User: Which surface of the target does this antibody Fv cover? The target is a putative PAS/PAC sensor protein from Geovibrionaceae.

Target: MTDFFKQMIEKTSDGIMYVSVDGTIQYWNRGCELIFGISAKQAIGENLDIIIPERHRERHWTGFNKTARTGESAYADKMLSVPALSASGEKLVIEFSMQMIEEGGEVVGFSSIVRNITEKRGK

Starting binder: VH: EVQLVQSGAEVKKPGASVKVSCKASGYTFTKYYMHWVRQAPGQGLEWIGYIVPRNGDTTYRRKFQGRVTMTADTSTSTVYMELSSLRSEDTAVYYCARRFDDRIGFAYWGQGTLVTVSS VL: DVQVTQSPSSLSASVGDRVTITCRSSQSLLDELGKNLLSWYLHKPGKAPQLLIYEGSNRASGVPDRFSGSGSGTDFTLTISSLQPEDFATYYCQQEYFSPYTFGQGTKVEIK

Co-folded model of the target and the binder:
């Protein structure tokens, strides 16, 4: 009885994560482990800050909180490129899309699909 | 609607401490950082540091490290900046400031608090 | 610390004049996403600073069209196309890329 959907999510090389509205990582697939060098065991329960460079954190959280408050994102159907950090402190550029997750009409968190595009941006 | 209201002017002697408050209203206090900036007489603006009200994390400019302490009280939506071992060069107007959003810089400022350090 | 240096330190001008103020950073302020993390502020005695320009060239809401920002990387310019009476003030650039988020030393624009 293999969970088909769990296998699809865990077998992709794309990063897939879920983050609550307070920024706590609640799901972290194998793709995320490969991209960031951080195991699910290490990441789940941590704040998403662990992959955000310090200089970008304020701007990130201000934008994140605006989207959670309004239920609107100018980027809902778009891939966005942002800086990120690996476990070793290596600078990355990631491309991601974001989906709001709702319960009872309120935003409770965000899921994201993530790709490492650092080599593409390095040219 | 966003308002930052600071405590009143202070006169202190060298070696003392001062604690300036900044009461926030019109927004969700824990969702935004609070920065502090000062201007000494005849000088430019100088960034001091910030506090993250959600968890109390702080970042200070190195020259203030060890003399500045920022705290936040989420029950009153108030941040505090305490500066110890005051010197005459700490005489300045002190501002709290908040970013507008993720792209736009300091759009919201307190009215300023004059701290005078004199013998 | 990243240094941001303004030029000139002061200037005298008349209403209607075109004013240009420059800001040079000791390191590039162009981030990985192509954004220039530099802002311009206006400051008058007894008042809080007012944001004019963000991300090098974007005018903040409610800022008149006579204010414009340009430049990229290390070199930035604030231009006031036709100076008005309310524009006599001190202007500051600020970089937001490298902590500490340093301000320029200021440019005082005085009435001639």
């Amino acid at each position: 009885m293999t969970d088909f959907f769990k296998q699809m999510i865990e077998k992709t090389s794309d990063g897939i994560m879920y983050v609550s509205v307070d920024g706590t990582i609640q799901y972290w697939n194998r793709g995320c482990e490969l991209i960031f060098g951080i195991s699910a065991k290490q990441a789940i329960g941590e704040n998403l800050d662990i992959i955000i460079p310090e200089r970008h954190r304020e701007r990130h959280w201000t934008g994140f909180n605006k989207t959670a408050r309004t239920g609107e994102s100018a980027y809902a159907d778009k891939m966005l490129s942002v800086p990120a950090l690996s476990a070793s402190g290596e600078k990355l550029v990631i491309e991601f899309s974001m989906q709001m997750i709702e319960e009872g009409g309120e935003v409770v968190g965000f899921s994201s699909i993530v790709r490492n595009i650092t080599e593409k941006r390095g040219k | 609607e966003v308002q930052l209201v600071q405590s009143g002017a202070e006169v202190k002697k060298p070696g003392a401490s001062v604690k300036v408050s900044c009461k926030a209203s019109g927004y969700t206090f824990t969702k935004y950082y609070m920065h502090w900036v000062r201007q000494a007489p005849g000088q430019g603006l100088e960034w001091i540091g910030y506090i993250v009200p959600r968890n109390g994390d702080t970042t200070y400019r190195r020259k203030f490290q060890g003399r500045v302490t920022m705290t936040a009280d989420t029950s009153t939506s108030t941040v505090y900046m305490e500066l110890s071992s005051l010197r005459s060069e700490d005489t300045a107007v002190y501002y709290c400031a908040r970013r507008f959003d993720d792209r736009i810089g300091f759009a919201y400022w307190g009215q300023g608090t004059l701290v005078t350090v004199s013998s | 610390d990243v240094q941001v240096t303004q030029s000139p330190s002061s200037l005298s001008a008349s209403v209607g004049d075109r004013v240009t103020i420059t800001c040079r950073s000791s390191q590039s302020l162009l981030d990985e996403l192509g954004k220039n993390l530099l802002s311009w502020y206006l400051h008058k005695p007894g008042k809080a600073p007012q944001l004019l320009i963000y991300e090098g060239s974007n005018r903040a809401s409610g800022v008149p069209d006579r204010f414009s920002g340009s430049g990229s990387g290390t070199d930035f310019t604030l231009t006031i196309s036709s100076l008005q009476p309310e524009d006599f003030a001190t202007y500051y650039c600020q970089q937001e890329y490298f902590s500490p988020y340093t301000f320029g030393q200021g440019t005082k624009v005085e009435i001639k």

Model: It covers a charged, mostly helical patch including target Glu54, Arg55, Glu58, Arg59 and Lys66, plus a neighbouring strand. All structures and binding effects here are computed, not measured. Numbering is sequential along each chain, and "the template" means the best design so far.

User: Heavy-chain Arg99, in CDR-H3, rests against target Glu58 and Arg59. Does asparagine in its place cost any binding?

Model: Yes, predicted binding falls sharply. No reliable pose emerges; asparagine may be too short to reach the helix.

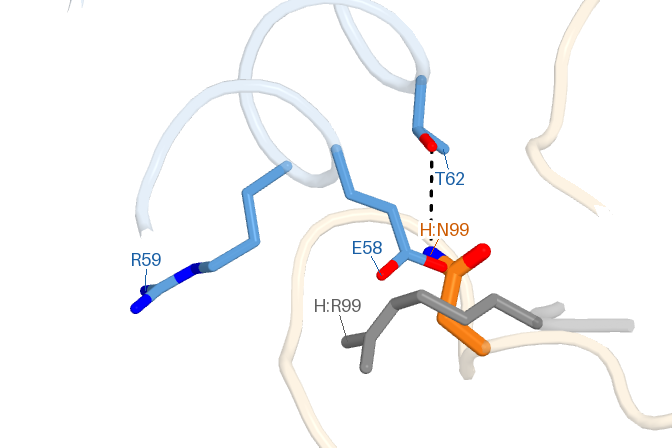
Asparagine (orange) in place of heavy-chain Arg99 (gray), with target Glu58, Arg59 and Thr62 (blue). Throughout, dashed lines are the polar contacts of just the one model drawn; the text follows the consensus of the predictions, so the two can differ.

User: Heavy-chain Asp102 touches target Arg59, Thr62 and Gly63 and salt-bridges Lys66. Does glutamate in its place push affinity up or down?

Model: Neither, by prediction, so the template stays. Glutamate loses the Thr62 contact but keeps the bridge, which probably matters more.

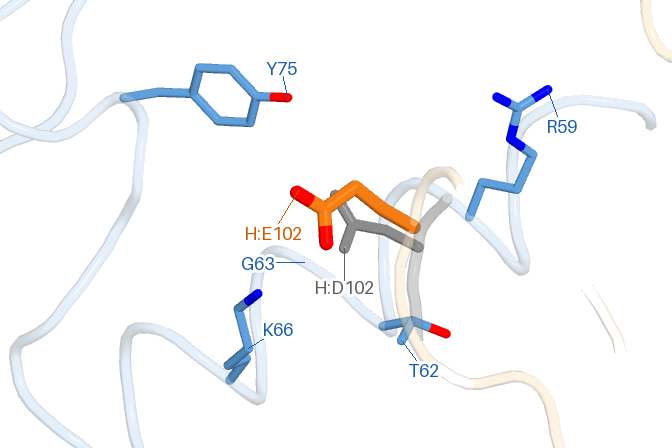
Glutamate in place of heavy-chain Asp102, with target Arg59, Gly63 and Lys66.

User: Heavy-chain Tyr33, in CDR-H1, lies against target Glu58. Does glycine in its place make a better binder?

Model: No, a far poorer one in the prediction, with no dependable pose. Glycine presumably leaves a gap where the ring sits.

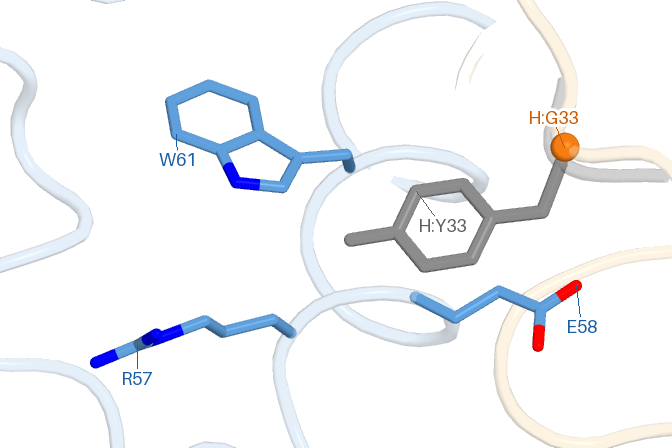
Glycine in place of heavy-chain Tyr33, overlaid on the template's pose, with target Arg57, Glu58 and Trp61.

User: Heavy-chain Asp101 salt-bridges target Lys66. Would leucine in its place bind better or worse?

Model: Much worse, as modelled, and its placement is uncertain. A greasy side chain probably suits this basic neighbourhood poorly.

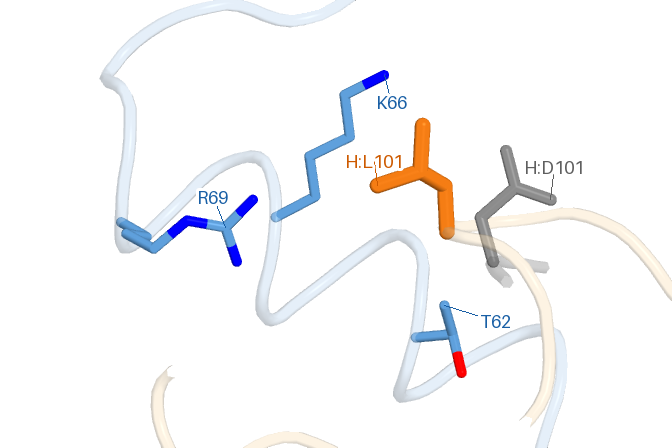
Leucine in place of heavy-chain Asp101, with target Thr62, Lys66 and Arg69.

User: Does serine in place of heavy-chain Arg99, which contacts target Glu58 and Arg59, retain less affinity?

Model: Yes, far less is predicted. Like asparagine, it yields no trustworthy pose, suggesting that small polar residues cannot fill this space.

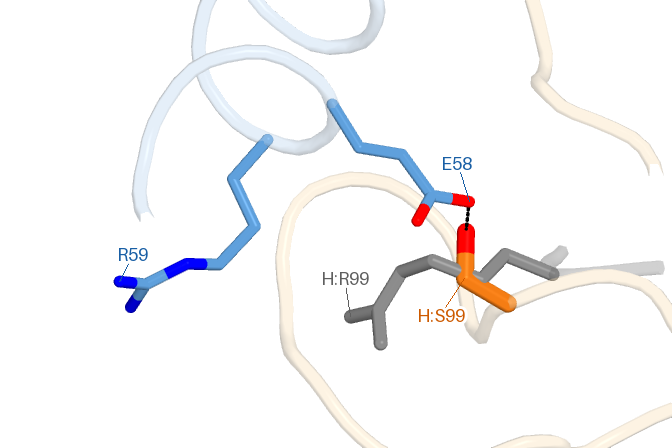
Serine in place of heavy-chain Arg99, with target Glu58 and Arg59.

User: Heavy-chain Tyr33 meets target Glu58, while light-chain Asp31 grazes target His56 and Arg59. Do arginine in place of Tyr33 and leucine in place of Asp31 cost binding?

Model: Yes, the computed loss is large, with no convincing pose. Losing either the ring or the acid could be responsible.

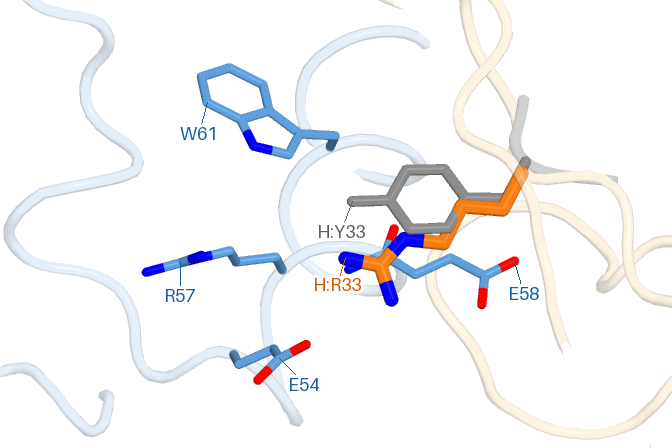
Arginine in place of heavy-chain Tyr33, overlaid on the template's pose, with target Arg57 and Glu58.

User: Light-chain Glu32, in CDR-L1, salt-bridges target Arg55 and makes a backbone hydrogen bond to target Arg121. Which way does alanine in its place move affinity?

Model: Neither way appreciably, as modelled, so glutamate stays. Alanine only brushes target Ser81, but new heavy-chain contacts with target Glu54 may compensate.

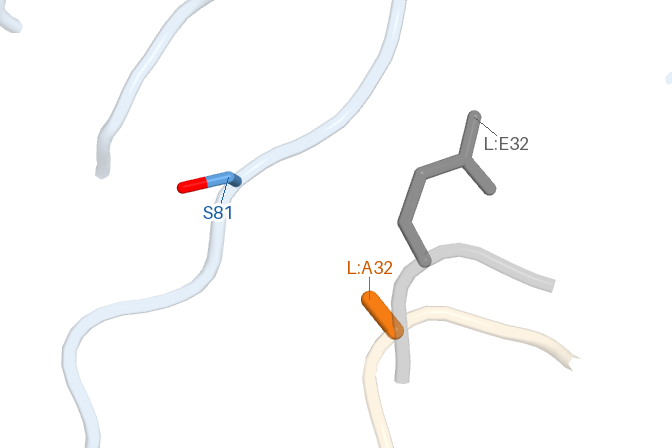
Alanine in place of light-chain Glu32, with target Ser81 and the template overlaid on the new pose.

User: Is the binder better with threonine in place of heavy-chain Asp102, the partner of target Lys66?

Model: No, it is predicted to be much poorer, and no pose is secure. Since glutamate is tolerated, the negative charge probably matters.

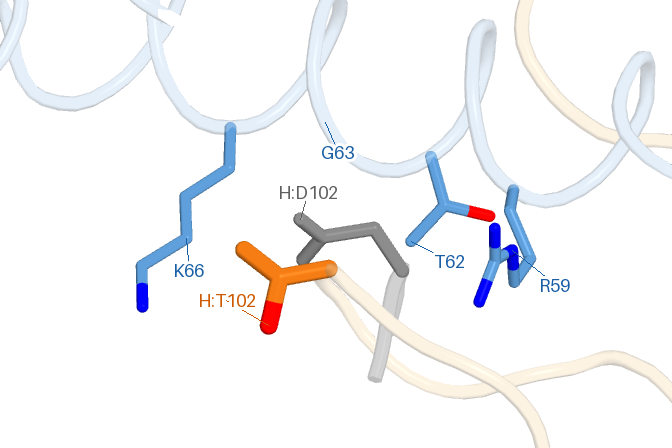
Threonine in place of heavy-chain Asp102, with target Arg59, Thr62 and Lys66.

User: Light-chain Tyr97, in CDR-L3, leans on target Arg55. Would tryptophan in its place bind better or worse?

Model: Better, by prediction, and this becomes the template. The pose shifts: tryptophan meets target His56 and Arg59, and light-chain Glu32 bridges to that arginine. The larger ring plausibly offers these side chains more surface.

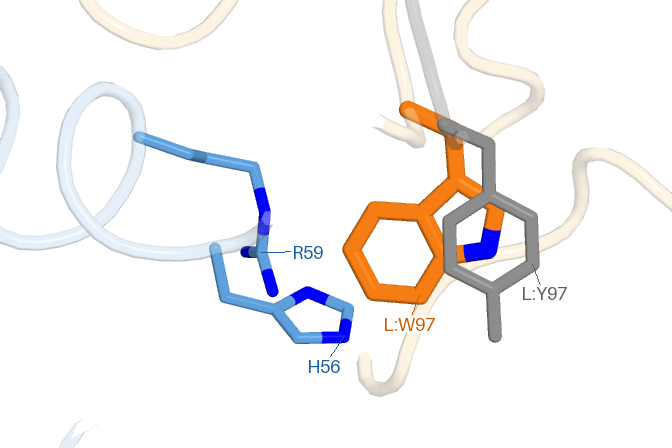
Tryptophan in place of light-chain Tyr97, with target His56 and Arg59 in the new pose.

User: Light-chain Phe98 touches target Arg55 and His56. Does histidine in its place retain less affinity?

Model: No, expected affinity is similar, and the template stands. The pose shifts, but histidine still lies against Arg55, perhaps substituting adequately for the old ring.

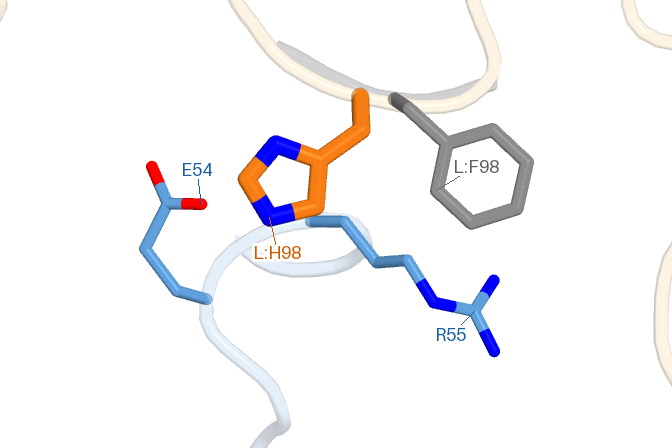
Histidine in place of light-chain Phe98, with target Glu54 and Arg55 in the new pose.

User: Does aspartate in place of that same Phe98 cost anything?

Model: No, it gains predicted binding and joins the template. Aspartate rests against target Arg55, light-chain Glu32 switches its bridge back to that arginine, and heavy-chain Arg103 no longer sits near target Arg59. Better charge matching is a likely reason, though the aspartate forms no salt bridge itself.

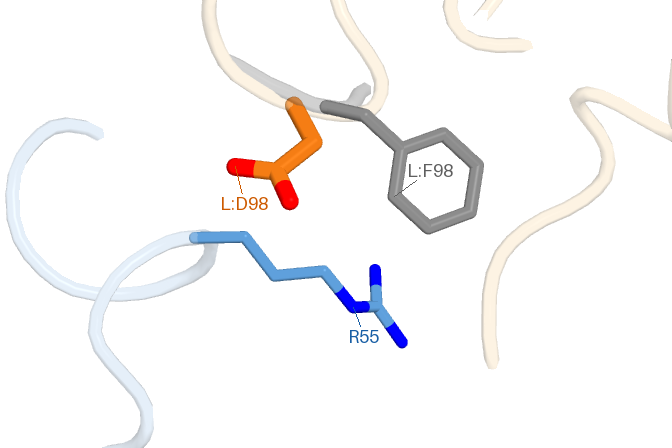
Aspartate in place of light-chain Phe98, with target Arg55 in the new pose.

User: Light-chain Leu37 sits against target Arg59. Does tyrosine in its place send affinity up or down?

Model: Steeply down, as computed. Tyrosine hydrogen-bonds to Arg59, but the pose shifts, breaking light-chain Asp31's bridge to that arginine and heavy-chain Thr59's hydrogen bond to target Glu54. The ring may be too bulky.

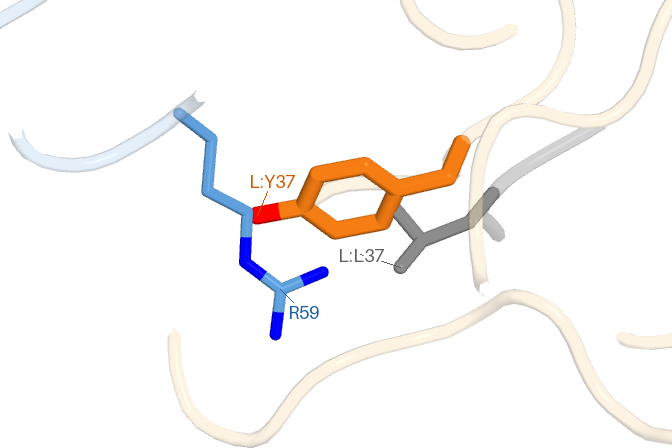
Tyrosine in place of light-chain Leu37, with target Arg59.

User: On its own, does arginine in place of heavy-chain Tyr33, against target Glu58, make a better binder?

Model: No, the prediction is far poorer, without a settled pose. Offering Glu58 an opposite charge apparently cannot replace the tyrosine's fit.

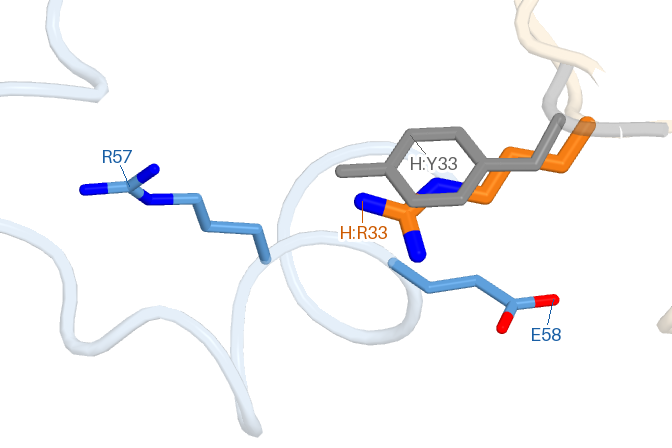
Arginine in place of heavy-chain Tyr33, with target Arg57 and Glu58.

User: Light-chain Trp97 and Asp98 both now contact target Arg55. Would aspartate in place of Trp97 plus glutamine in place of Asp98 bind better or worse?

Model: Far worse, the modelling says. Aspartate only skims target Arg55 and Arg59, and glutamine makes no lasting contact. Lost packing probably contributes, but neither change is isolated.

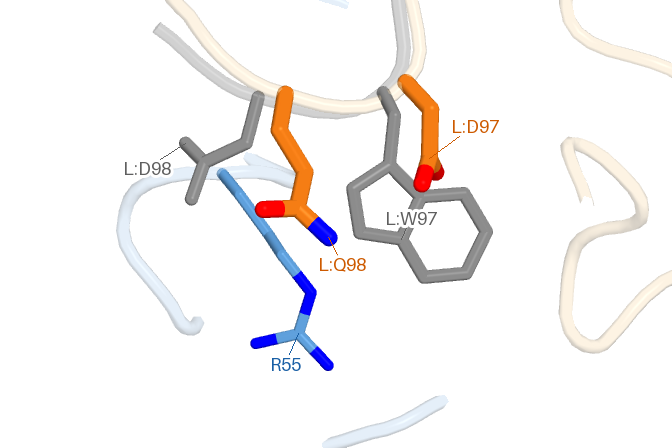
Aspartate and glutamine in place of light-chain Trp97 and Asp98, with target Arg55.

User: Heavy-chain Arg99 now touches target Glu58, while heavy-chain Arg103 has no stable partner. Does phenylalanine in place of Arg99 with serine in place of Arg103 retain less affinity?

Model: No, it is predicted to hold more, and both enter the template. Phenylalanine keeps the Glu58 contact, and serine grazes target Thr62. Heavy-chain Asp102 gains a bridge to target Arg69, while heavy-chain Asp101 loses its bridge to target Lys66. Shedding positive charge beside a basic helix may help, though neither change can take sole credit.

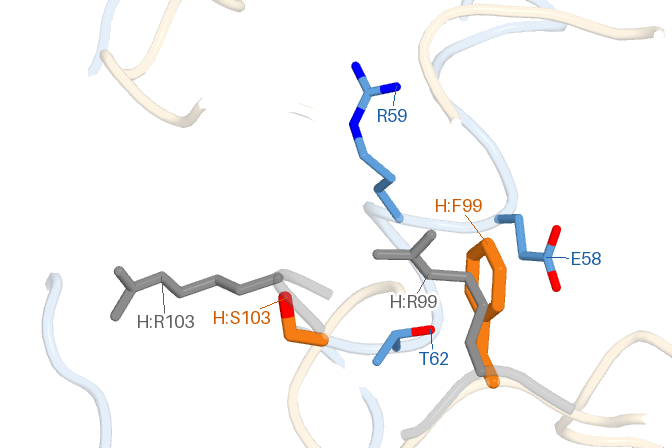
Phenylalanine and serine in place of heavy-chain Arg99 and Arg103, with target Glu58, Arg59 and Thr62.

User: Heavy-chain Phe99 contacts target Glu58, and light-chain Leu33 contacts target Leu80. Do tryptophan in place of Phe99 and glutamine in place of Leu33 cost binding?

Model: No, modelled binding holds, and the template is unchanged. Tryptophan reaches target Glu58 and Arg59, and glutamine meets target Tyr75, so gains and losses may balance.

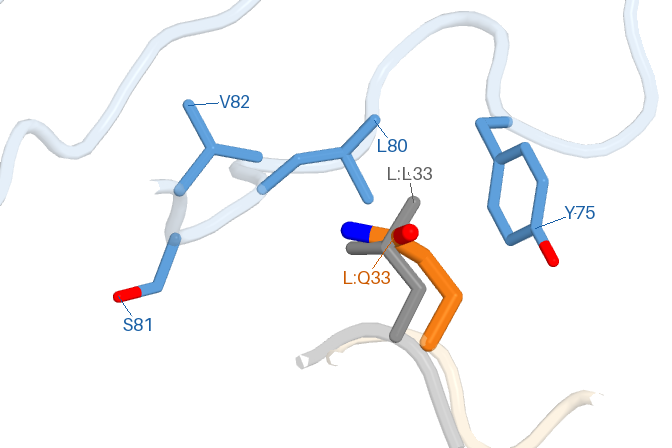
Glutamine in place of light-chain Leu33, with target Tyr75 and Leu80.

User: Heavy-chain Tyr33 rests on target Glu58, and light-chain Trp97 on target Arg55. Do histidine in place of Tyr33 and aspartate in place of Trp97 raise or lower affinity?

Model: They lower predicted affinity greatly. Yet histidine still touches Glu58, and aspartate bridges to Arg55 and makes a backbone hydrogen bond to target Arg59. The contacts do not explain this loss.

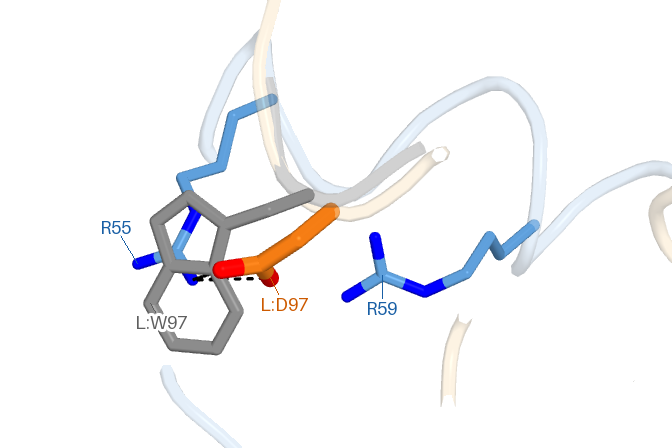
Aspartate in place of light-chain Trp97, with target Arg55 and Arg59.

User: Which design is best overall?

Model: The one carrying light-chain Trp97 and Asp98 with heavy-chain Phe99 and Ser103. It is predicted to bind far better than the start, with a confidently modelled interface.

Its sequence: VH: EVQLVQSGAEVKKPGASVKVSCKASGYTFTKYYMHWVRQAPGQGLEWIGYIVPRNGDTTYRRKFQGRVTMTADTSTSTVYMELSSLRSEDTAVYYCARFFDDSIGFAYWGQGTLVTVSS VL: DVQVTQSPSSLSASVGDRVTITCRSSQSLLDELGKNLLSWYLHKPGKAPQLLIYEGSNRASGVPDRFSGSGSGTDFTLTISSLQPEDFATYYCQQEWDSPYTFGQGTKVEIK

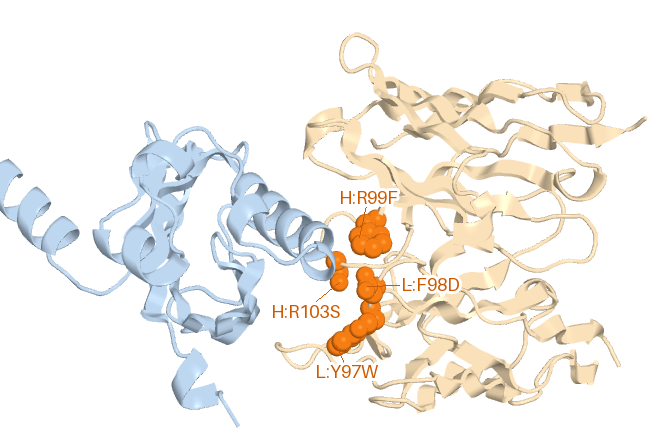
The whole complex, with the target pale blue, the binder pale orange and changed side chains as orange spheres.

User: What does this target want from a binder?

Model: The predictions favor large side chains against the helix: heavy-chain Tyr33 and an aromatic at heavy-chain 99 on target Glu58, and light-chain Trp97 on target Arg55. Around them, they favor acids facing the target's basic residues: heavy-chain 102 near Lys66 and Arg69, light-chain 98 near Arg55, and possibly light-chain 31 near Arg59. Light-chain 32 and 33 appear more tolerant.

They argue against glycine or arginine at heavy-chain 33, small polar residues at heavy-chain 99, removing the acid at heavy-chain 101 or 102, and a bulky ring in place of light-chain Leu37.